# Mutational analysis of a minibinder against a PTS EIIA type-4 domain

The target is a PTS EIIA type-4 domain-containing protein from Eubacteriales.

Target sequence: MIIITGHGKFASGIKSSLNLIVGEYKFLKVVDFTEEKTPRDLKEEIQLLVNENIESKTYIFTDLAGGTPFKVSSELKLENKNIEVFCGTNLPMVVESTMMESLGCEIDIEAIKETGINSIKPKKKIIEFCEDGI

Starting minibinder sequence: GRLTFREAVRRQEELVAELEAAYGKDDARMLRLGREFFRIAIRAPEDLEANSPALRARFRRSVVAAMKILREAGLLMELGEFKDLRQ

In silico complex, binder last:
Amino acid sequence: MIIITGHGKFASGIKSSLNLIVGEYKFLKVVDFTEEKTPRDLKEEIQLLVNENIESKTYIFTDLAGGTPFKVSSELKLENKNIEVFCGTNLPMVVESTMMESLGCEIDIEAIKETGINSIKPKKKIIEFCEDGI
Amino acid sequence: GRLTFREAVRRQEELVAELEAAYGKDDARMLRLGREFFRIAIRAPEDLEANSPALRARFRRSVVAAMKILREAGLLMELGEFKDLRQ
């Protein structure tokens, strides 16, 4: 299962683009964090989706690391070893993840991170964490 | 379709070898090979052989390998629209 969640229509917007690129899939879920929702409301919505998929991996893609979507998703990960959580999501990360899930392949966390970084243009040198130990 | 699941896996393995050979040498050929690879992967039949654990593992390894080669070449997001390979 793939869940996209973020502020406002971040998740819905990403899904609308995904539908044009990879098509529609039942395993792809969207939960928008809109002004009328509390953090508790958001967490409960995501928990209900995760409960439908308890025996399989769930990958949660969020927008900002300091945001409520990432925080509540990280709390759910602490409670369930089958949850993986990303922040700093861009469209290529979810395109590749959806391709892998659709083909029955496990999503490689480090590969998705690499795709997100390497898809940023115009090209400039991206400093990797293993470079010089800086 | 015309390929069994076993034949699709064999063709995928051949395409991975061709991708490896083209890597860093011919980006246009890598894009054609990558599109053919994923067309076969998406259309692979769910016949009796598709339930073989050994064939399913080979299928997954080929997908992972093709993804890795194309990602490292910077060509994975250049394949075009993945949904169009289903048609």

All structures and binding effects described here are computed predictions rather than measurements.

## The target's Glu96 to Cys105 surface

The first mutant changes binder Phe38, which rests on target Met99 and Leu103, to Leu. It is level in silico with its parent, the starting design, which is retained. Leu38 makes no persistent target contact, suggesting that the ring's packing is dispensable in this background.

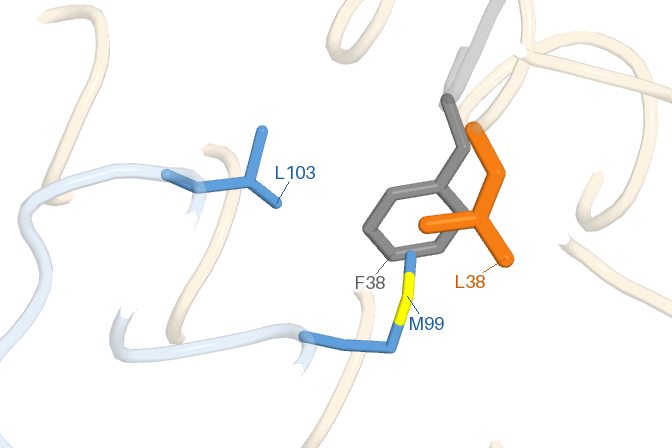
Binder Phe38 to Leu beside target Met99 and Leu103, with the old side chain gray, the new one orange and target residues blue. Dashes in these pictures mark polar contacts in a single prediction; some don't hold up in repeat predictions, and the text doesn't count them.

Binder Val63 to Tyr is paired with Val64 to Lys. Val63 sits against target Leu103 and Cys105, while Val64 only grazes target Met100. The calculation strongly disfavors this mutant. It cannot be placed reliably on the target; tyrosine may be too bulky for the site, although the lysine could also contribute.

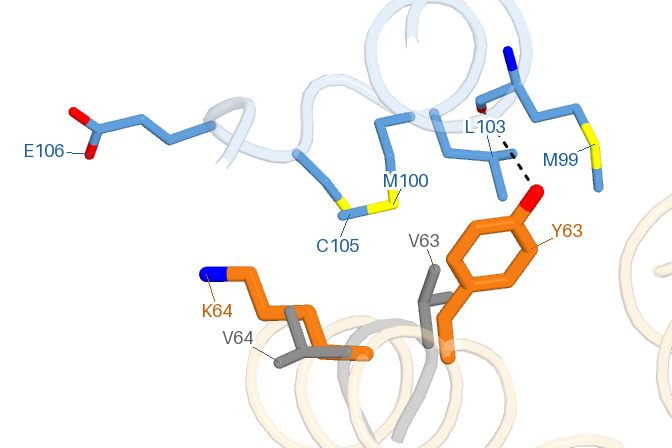
Binder Val63 to Tyr and Val64 to Lys, near target Met100, Leu103 and Cys105.

Another mutant combines binder Met77 to Tyr with Phe82 to Val. Met77 touches target Pro92 and Val95; Phe82 meets target Val22 and Met99 and shares a backbone hydrogen bond with Ile21. The pair is far inferior by the score. Tyr77 hydrogen-bonds to target Glu96 and Thr115 but leaves Val95, and Val82 keeps the backbone bond but leaves target Val22. The new polar bonds may not repay the lost hydrophobic packing.

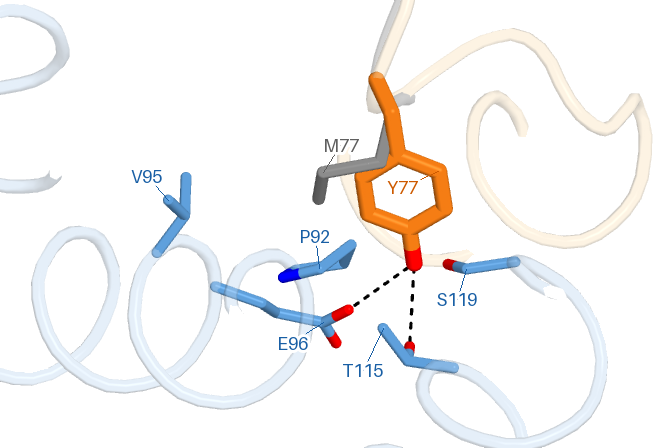
Binder Met77 to Tyr, with target Pro92, Val95, Glu96 and Thr115.

Binder Val63 to Phe, facing target Leu103 and Cys105, accompanies Arg71 to Tyr. The arginine forms a salt bridge with target Glu96, touches Ala111 and hydrogen-bonds to Thr115. This mutant greatly underperforms in silico. No dependable binding mode emerges, plausibly because of crowding at position 63, loss of the charge pair, or both.

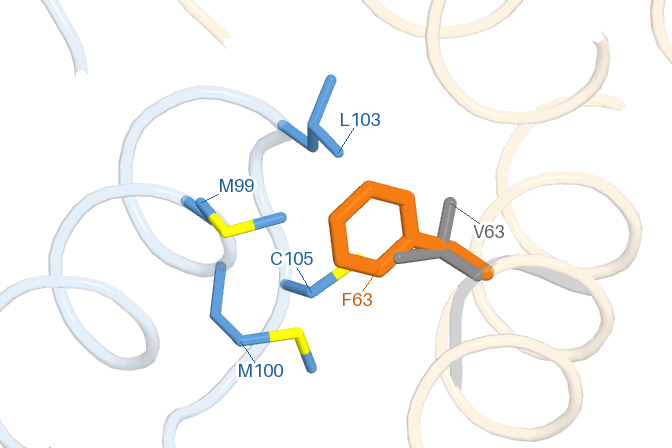
Binder Val63 to Phe, overlaid on the parent's pose beside target Met99, Met100, Leu103 and Cys105.

## Contacts around target Ile21 and Gly104

Binder Arg60 to Ile comes with Glu81 to Ser. Arg60 hydrogen-bonds to the backbone of target Gly104 and leans on Cys105, while Glu81 lies against target Ile21. The mutant is inferior by the score. Ile60 still touches target Cys105, but its side chain cannot donate a hydrogen bond, and Ser81 only brushes target Leu20 and Ile21. Either loss could explain the decline.

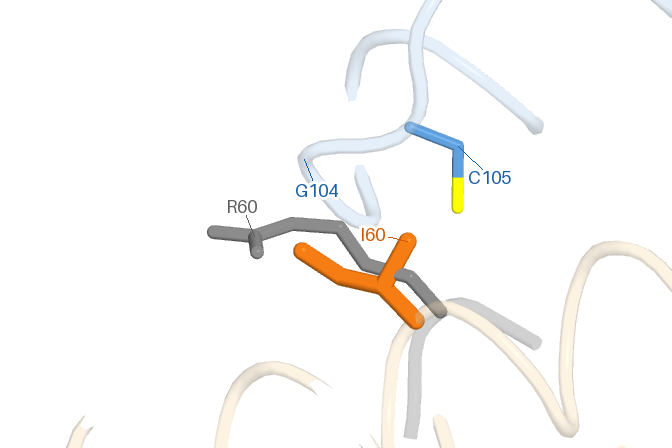
Binder Arg60 to Ile, beside target Gly104 and Cys105.

Binder Leu31, which has no stable target contact, becomes Ile, and Glu81, on target Ile21, becomes Ala. The calculation favors this mutant, which becomes the parent. Ile31 remains out of contact, Ala81 still touches target Ile21, and binder Arg71 loses its bond to target Thr115. These contacts do not explain the gain. Removing a charge beside a hydrophobic residue may help, but neither mutation is tested alone.

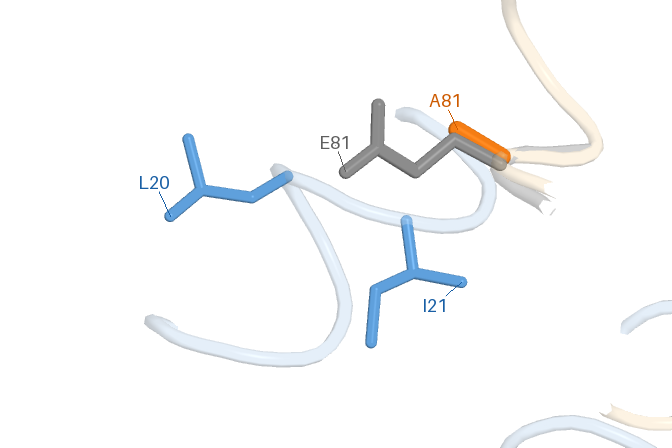
Binder Glu81 to Ala, next to target Leu20 and Ile21.

Binder Phe38 to Tyr and Ala81 to Ser each add a hydroxyl, the former beside target Met99 and Leu103, the latter beside target Ile21. The mutant underperforms the new parent in silico. Tyr38 retains only target Met99, Ser81 makes marginal contact, and binder Lys83 loses its packing against target Leu20 and Ile21. Both Ser81 mutants thus lose ground, hinting that serine suits this nonpolar patch poorly, though each carries a second mutation.

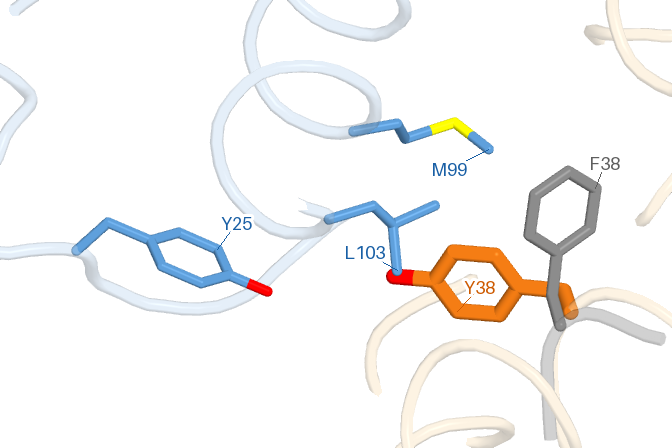
Binder Phe38 to Tyr, with target Tyr25, Met99 and Leu103.

## Binder helices 2 and 3 against target Leu103 and Glu96

Binder Phe59 to Tyr is combined with Arg71 to Lys. Phe59 rests on target Leu103, and Arg71 pairs with target Glu96 and touches Ala111. The mutant is superior by the score, and both mutations are carried forward. Tyr59 hydrogen-bonds to the backbone of target Leu103; Lys71 preserves the salt bridge, lies along target Glu96 and bonds to Thr115. The added hydrogen bonds plausibly help, although the two contributions cannot be separated.

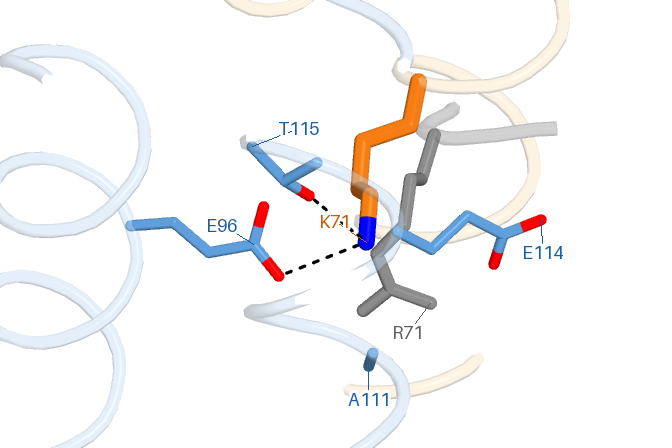
Binder Arg71 to Lys, among target Glu96, Ala111, Glu114 and Thr115.

Binder Pro45, which now touches target Leu103, is mutated to Val. This mutant outperforms the parent in silico and replaces it. Val45 keeps the same contact, while binder Arg86 gains a hydrogen bond to the backbone of target Val22. Because proline lacks the amide hydrogen used in helical bonding, its removal from helix 2 may matter more than the identity of its replacement.

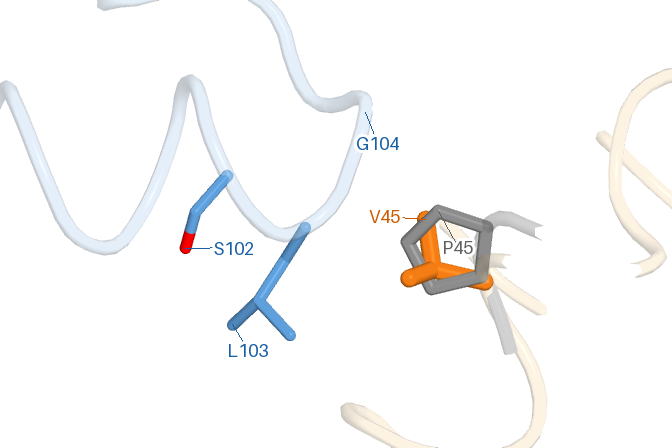
Binder Pro45 to Val, near target Ser102, Leu103 and Gly104.

Binder Phe38 to Leu recurs, now with Tyr59 to Leu. Phe38 covers target Met99 and Leu103, and Tyr59 bonds to the target backbone at Leu103. The mutant is heavily disfavored by the calculation. Leu38 scarcely reaches its neighbors on the target, and Leu59 has no lasting contact. Since Leu38 is tolerated in the starting design, position 59 is the likelier cause, but losing both rings together may also matter.

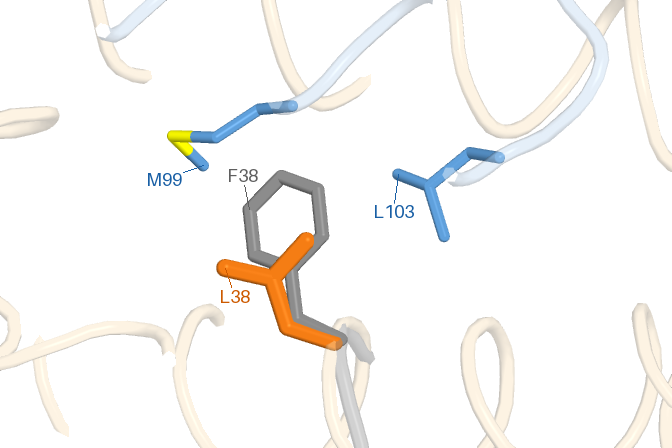
Binder Phe38 to Leu, alongside target Met99 and Leu103.

Binder Phe38 to Ile, on its own, alters the same contact with target Met99 and Leu103. By the score, it is inferior to the parent. Ile38 only skims target Leu103. Lost contact is an incomplete explanation, given the neutral result for leucine alone; isoleucine's β-branching may fit the helix less well, or this parent may depend more on the ring.

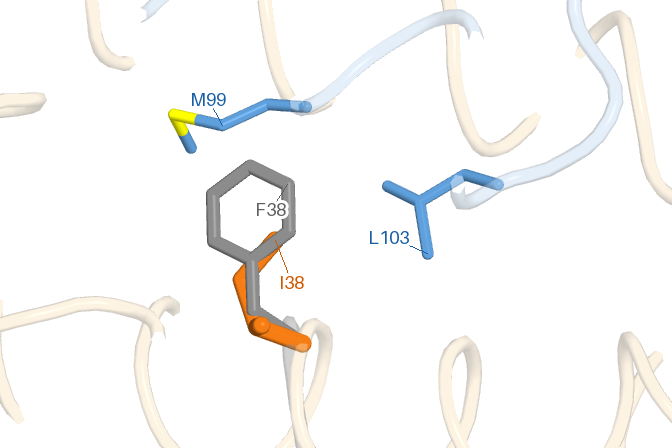
Binder Phe38 to Ile, alongside target Met99 and Leu103.

## Binder helix 5 and the target's Leu20 to Tyr25 segment

Binder Tyr59 to Gln accompanies Phe82 to Ile. Tyr59 bonds to the backbone of target Leu103, while Phe82 nestles among target Val22, Met99 and Leu103 and pairs its backbone with Ile21. The mutant underperforms by a wide margin in silico. Gln59 loses the hydrogen bond, Ile82 no longer reaches target Leu103, and binder Ala81 leaves target Ile21. Loosening the hold on target Leu103 at both mutated sites is a plausible cause.

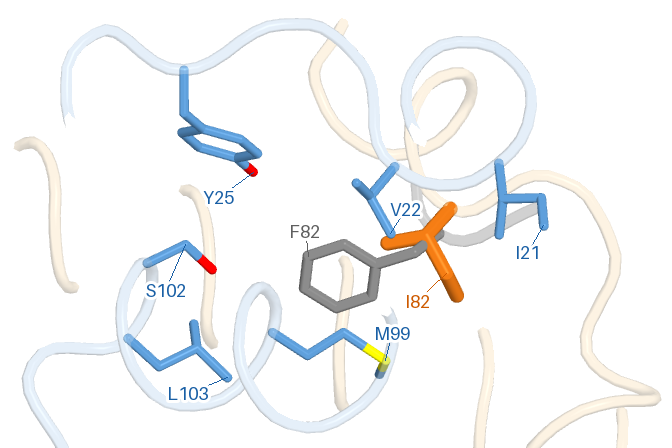
Binder Phe82 to Ile, among target Ile21, Val22, Met99 and Leu103.

Binder Val63 to His is paired with Phe82 to Met. In this parent Val63 contacts target Met100, Leu103 and Cys105, and Phe82 spans target Val22, Met99 and Leu103. The result is far inferior by the score. The complex has no trustworthy predicted arrangement, as with the other larger residues at position 63. That pattern suggests a tight site, although each case includes another mutation.

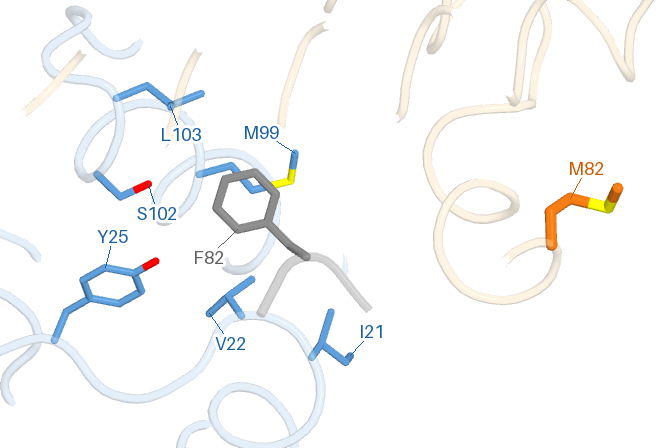
Binder Phe82 to Met, overlaid on the parent's pose near target Ile21, Val22, Met99 and Leu103.

Binder Phe82 to Tyr adds a hydroxyl to the ring lying among target Val22, Met99 and Leu103. The calculation shows no clear preference, so the parent stays. Tyr82 retains the backbone bond to target Ile21 and the packing with Val22 and Met99, but exchanges the contact with target Leu103 for a hydrogen bond to Ser102. The gain and loss may roughly cancel.

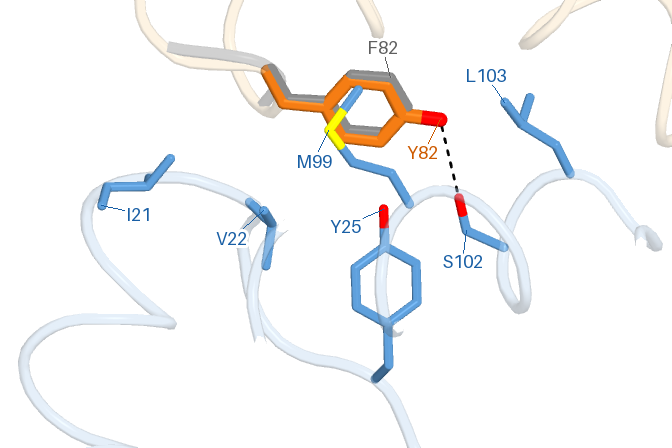
Binder Phe82 to Tyr, with target Val22, Met99, Ser102 and Leu103.

Binder Leu76 to Trp comes with Lys83 to Ser. Leu76 lightly touches target Glu96 and Met99; Lys83 extends across target Leu20 to Gly23, bonding to the backbones of Leu20 and Ile21. This mutant is strongly disfavored by the calculation. Ser83 keeps both bonds but none of the packing, Trp76 merely grazes target Glu96, and binder Phe38 and Met67 leave target Met99. Serine is probably too short to cover the segment, and tryptophan may disturb neighboring contacts.

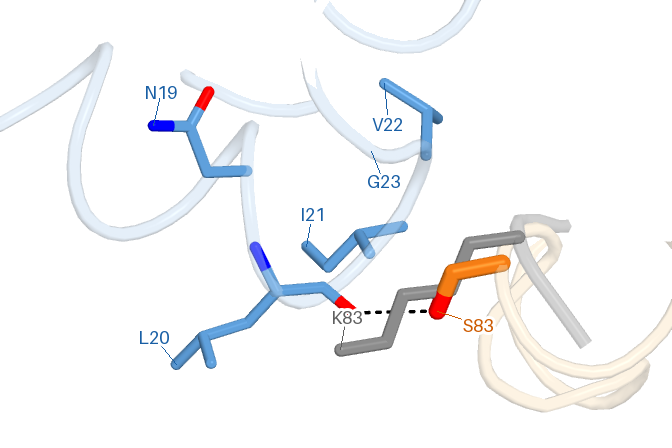
Binder Lys83 to Ser, along target Asn19 to Gly23.

## The flanks of the hydrophobic patch

Binder Val45, on target Leu103, becomes Ser, and binder Glu72, which has no consistent target contact, becomes Gln. The mutant is comparable by the score and is not carried forward. Ser45 still meets target Leu103, though binder Val63 no longer does. This tolerance fits the idea that position 45 benefits chiefly from losing proline.

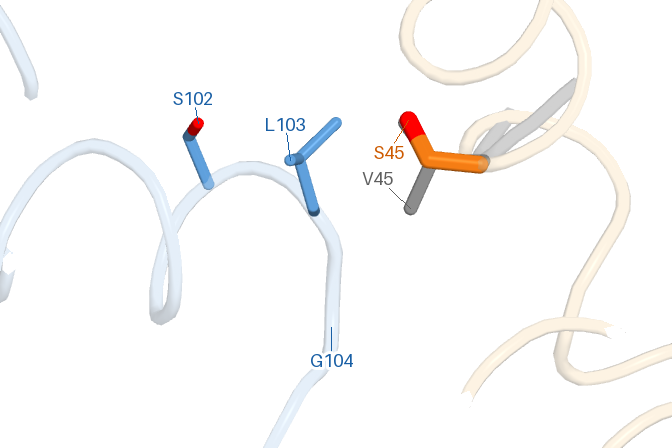
Binder Val45 to Ser, near target Ser102, Leu103 and Gly104.

Binder Lys71 to Leu is combined with Arg86 to His. Lys71 forms the salt bridge with target Glu96 and hydrogen-bonds to Thr115 and the Ala111 backbone; Arg86 bonds to the backbone of target Val22 and rests on Tyr25. In silico, the mutant underperforms severely. Its position on the target is uncertain, possibly because leucine cannot replace lysine's polar interactions and histidine lacks arginine's reach.

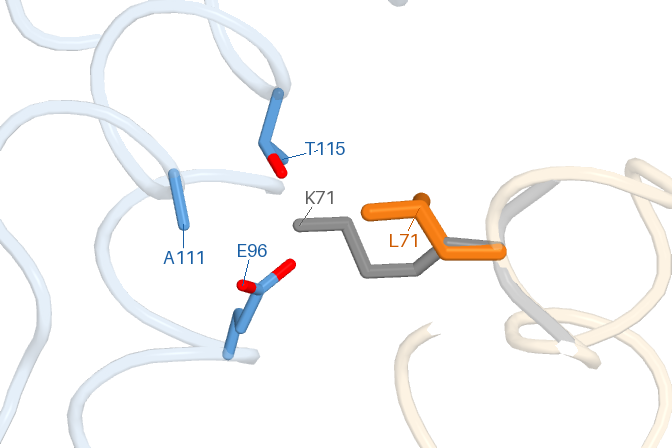
Binder Lys71 to Leu, overlaid on the parent's pose beside target Glu96, Ala111 and Thr115.

## The interface as a whole

The best design carries Leu31 to Ile, Pro45 to Val, Phe59 to Tyr, Arg71 to Lys and Glu81 to Ala. It is far superior to the start by the score, and its interface is predicted with confidence.

Final sequence: GRLTFREAVRRQEELVAELEAAYGKDDARMIRLGREFFRIAIRAVEDLEANSPALRARYRRSVVAAMKILKEAGLLMELGAFKDLRQ

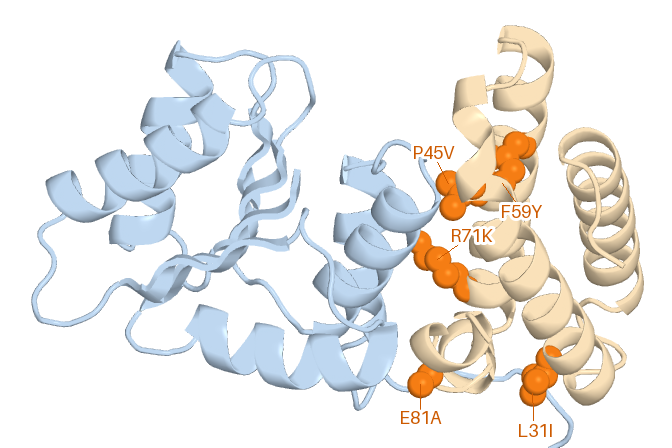
The final complex, with the target pale blue, the binder pale orange and side chains that differ from the start as orange spheres.

The predictions favor a binder that covers target Met99, Met100 and Leu103 with hydrophobic side chains. On the binder, these are Phe38, a compact Val63, Met67 and an aromatic residue at 82, where Phe and Tyr perform similarly. Binder Met77 and Ala81 extend the nonpolar surface to target Val95 and Ile21, respectively.

Around this patch, the favored design offers hydrogen bonds to the target backbone from binder Tyr59, Arg60, Lys83 and Arg86, with the long Lys83 side chain also supplying packing. A positive charge at binder position 71, lysine in the best design, complements target Glu96.

In the binder, single mutations argue against proline at 45 and isoleucine at 38. Paired mutations suggest, less directly, avoiding bulk at 63, 76 and 77, nonaromatic residues at 59 and 82, serine at 81 and 83, and loss of the long basic side chains at 60, 71 and 86.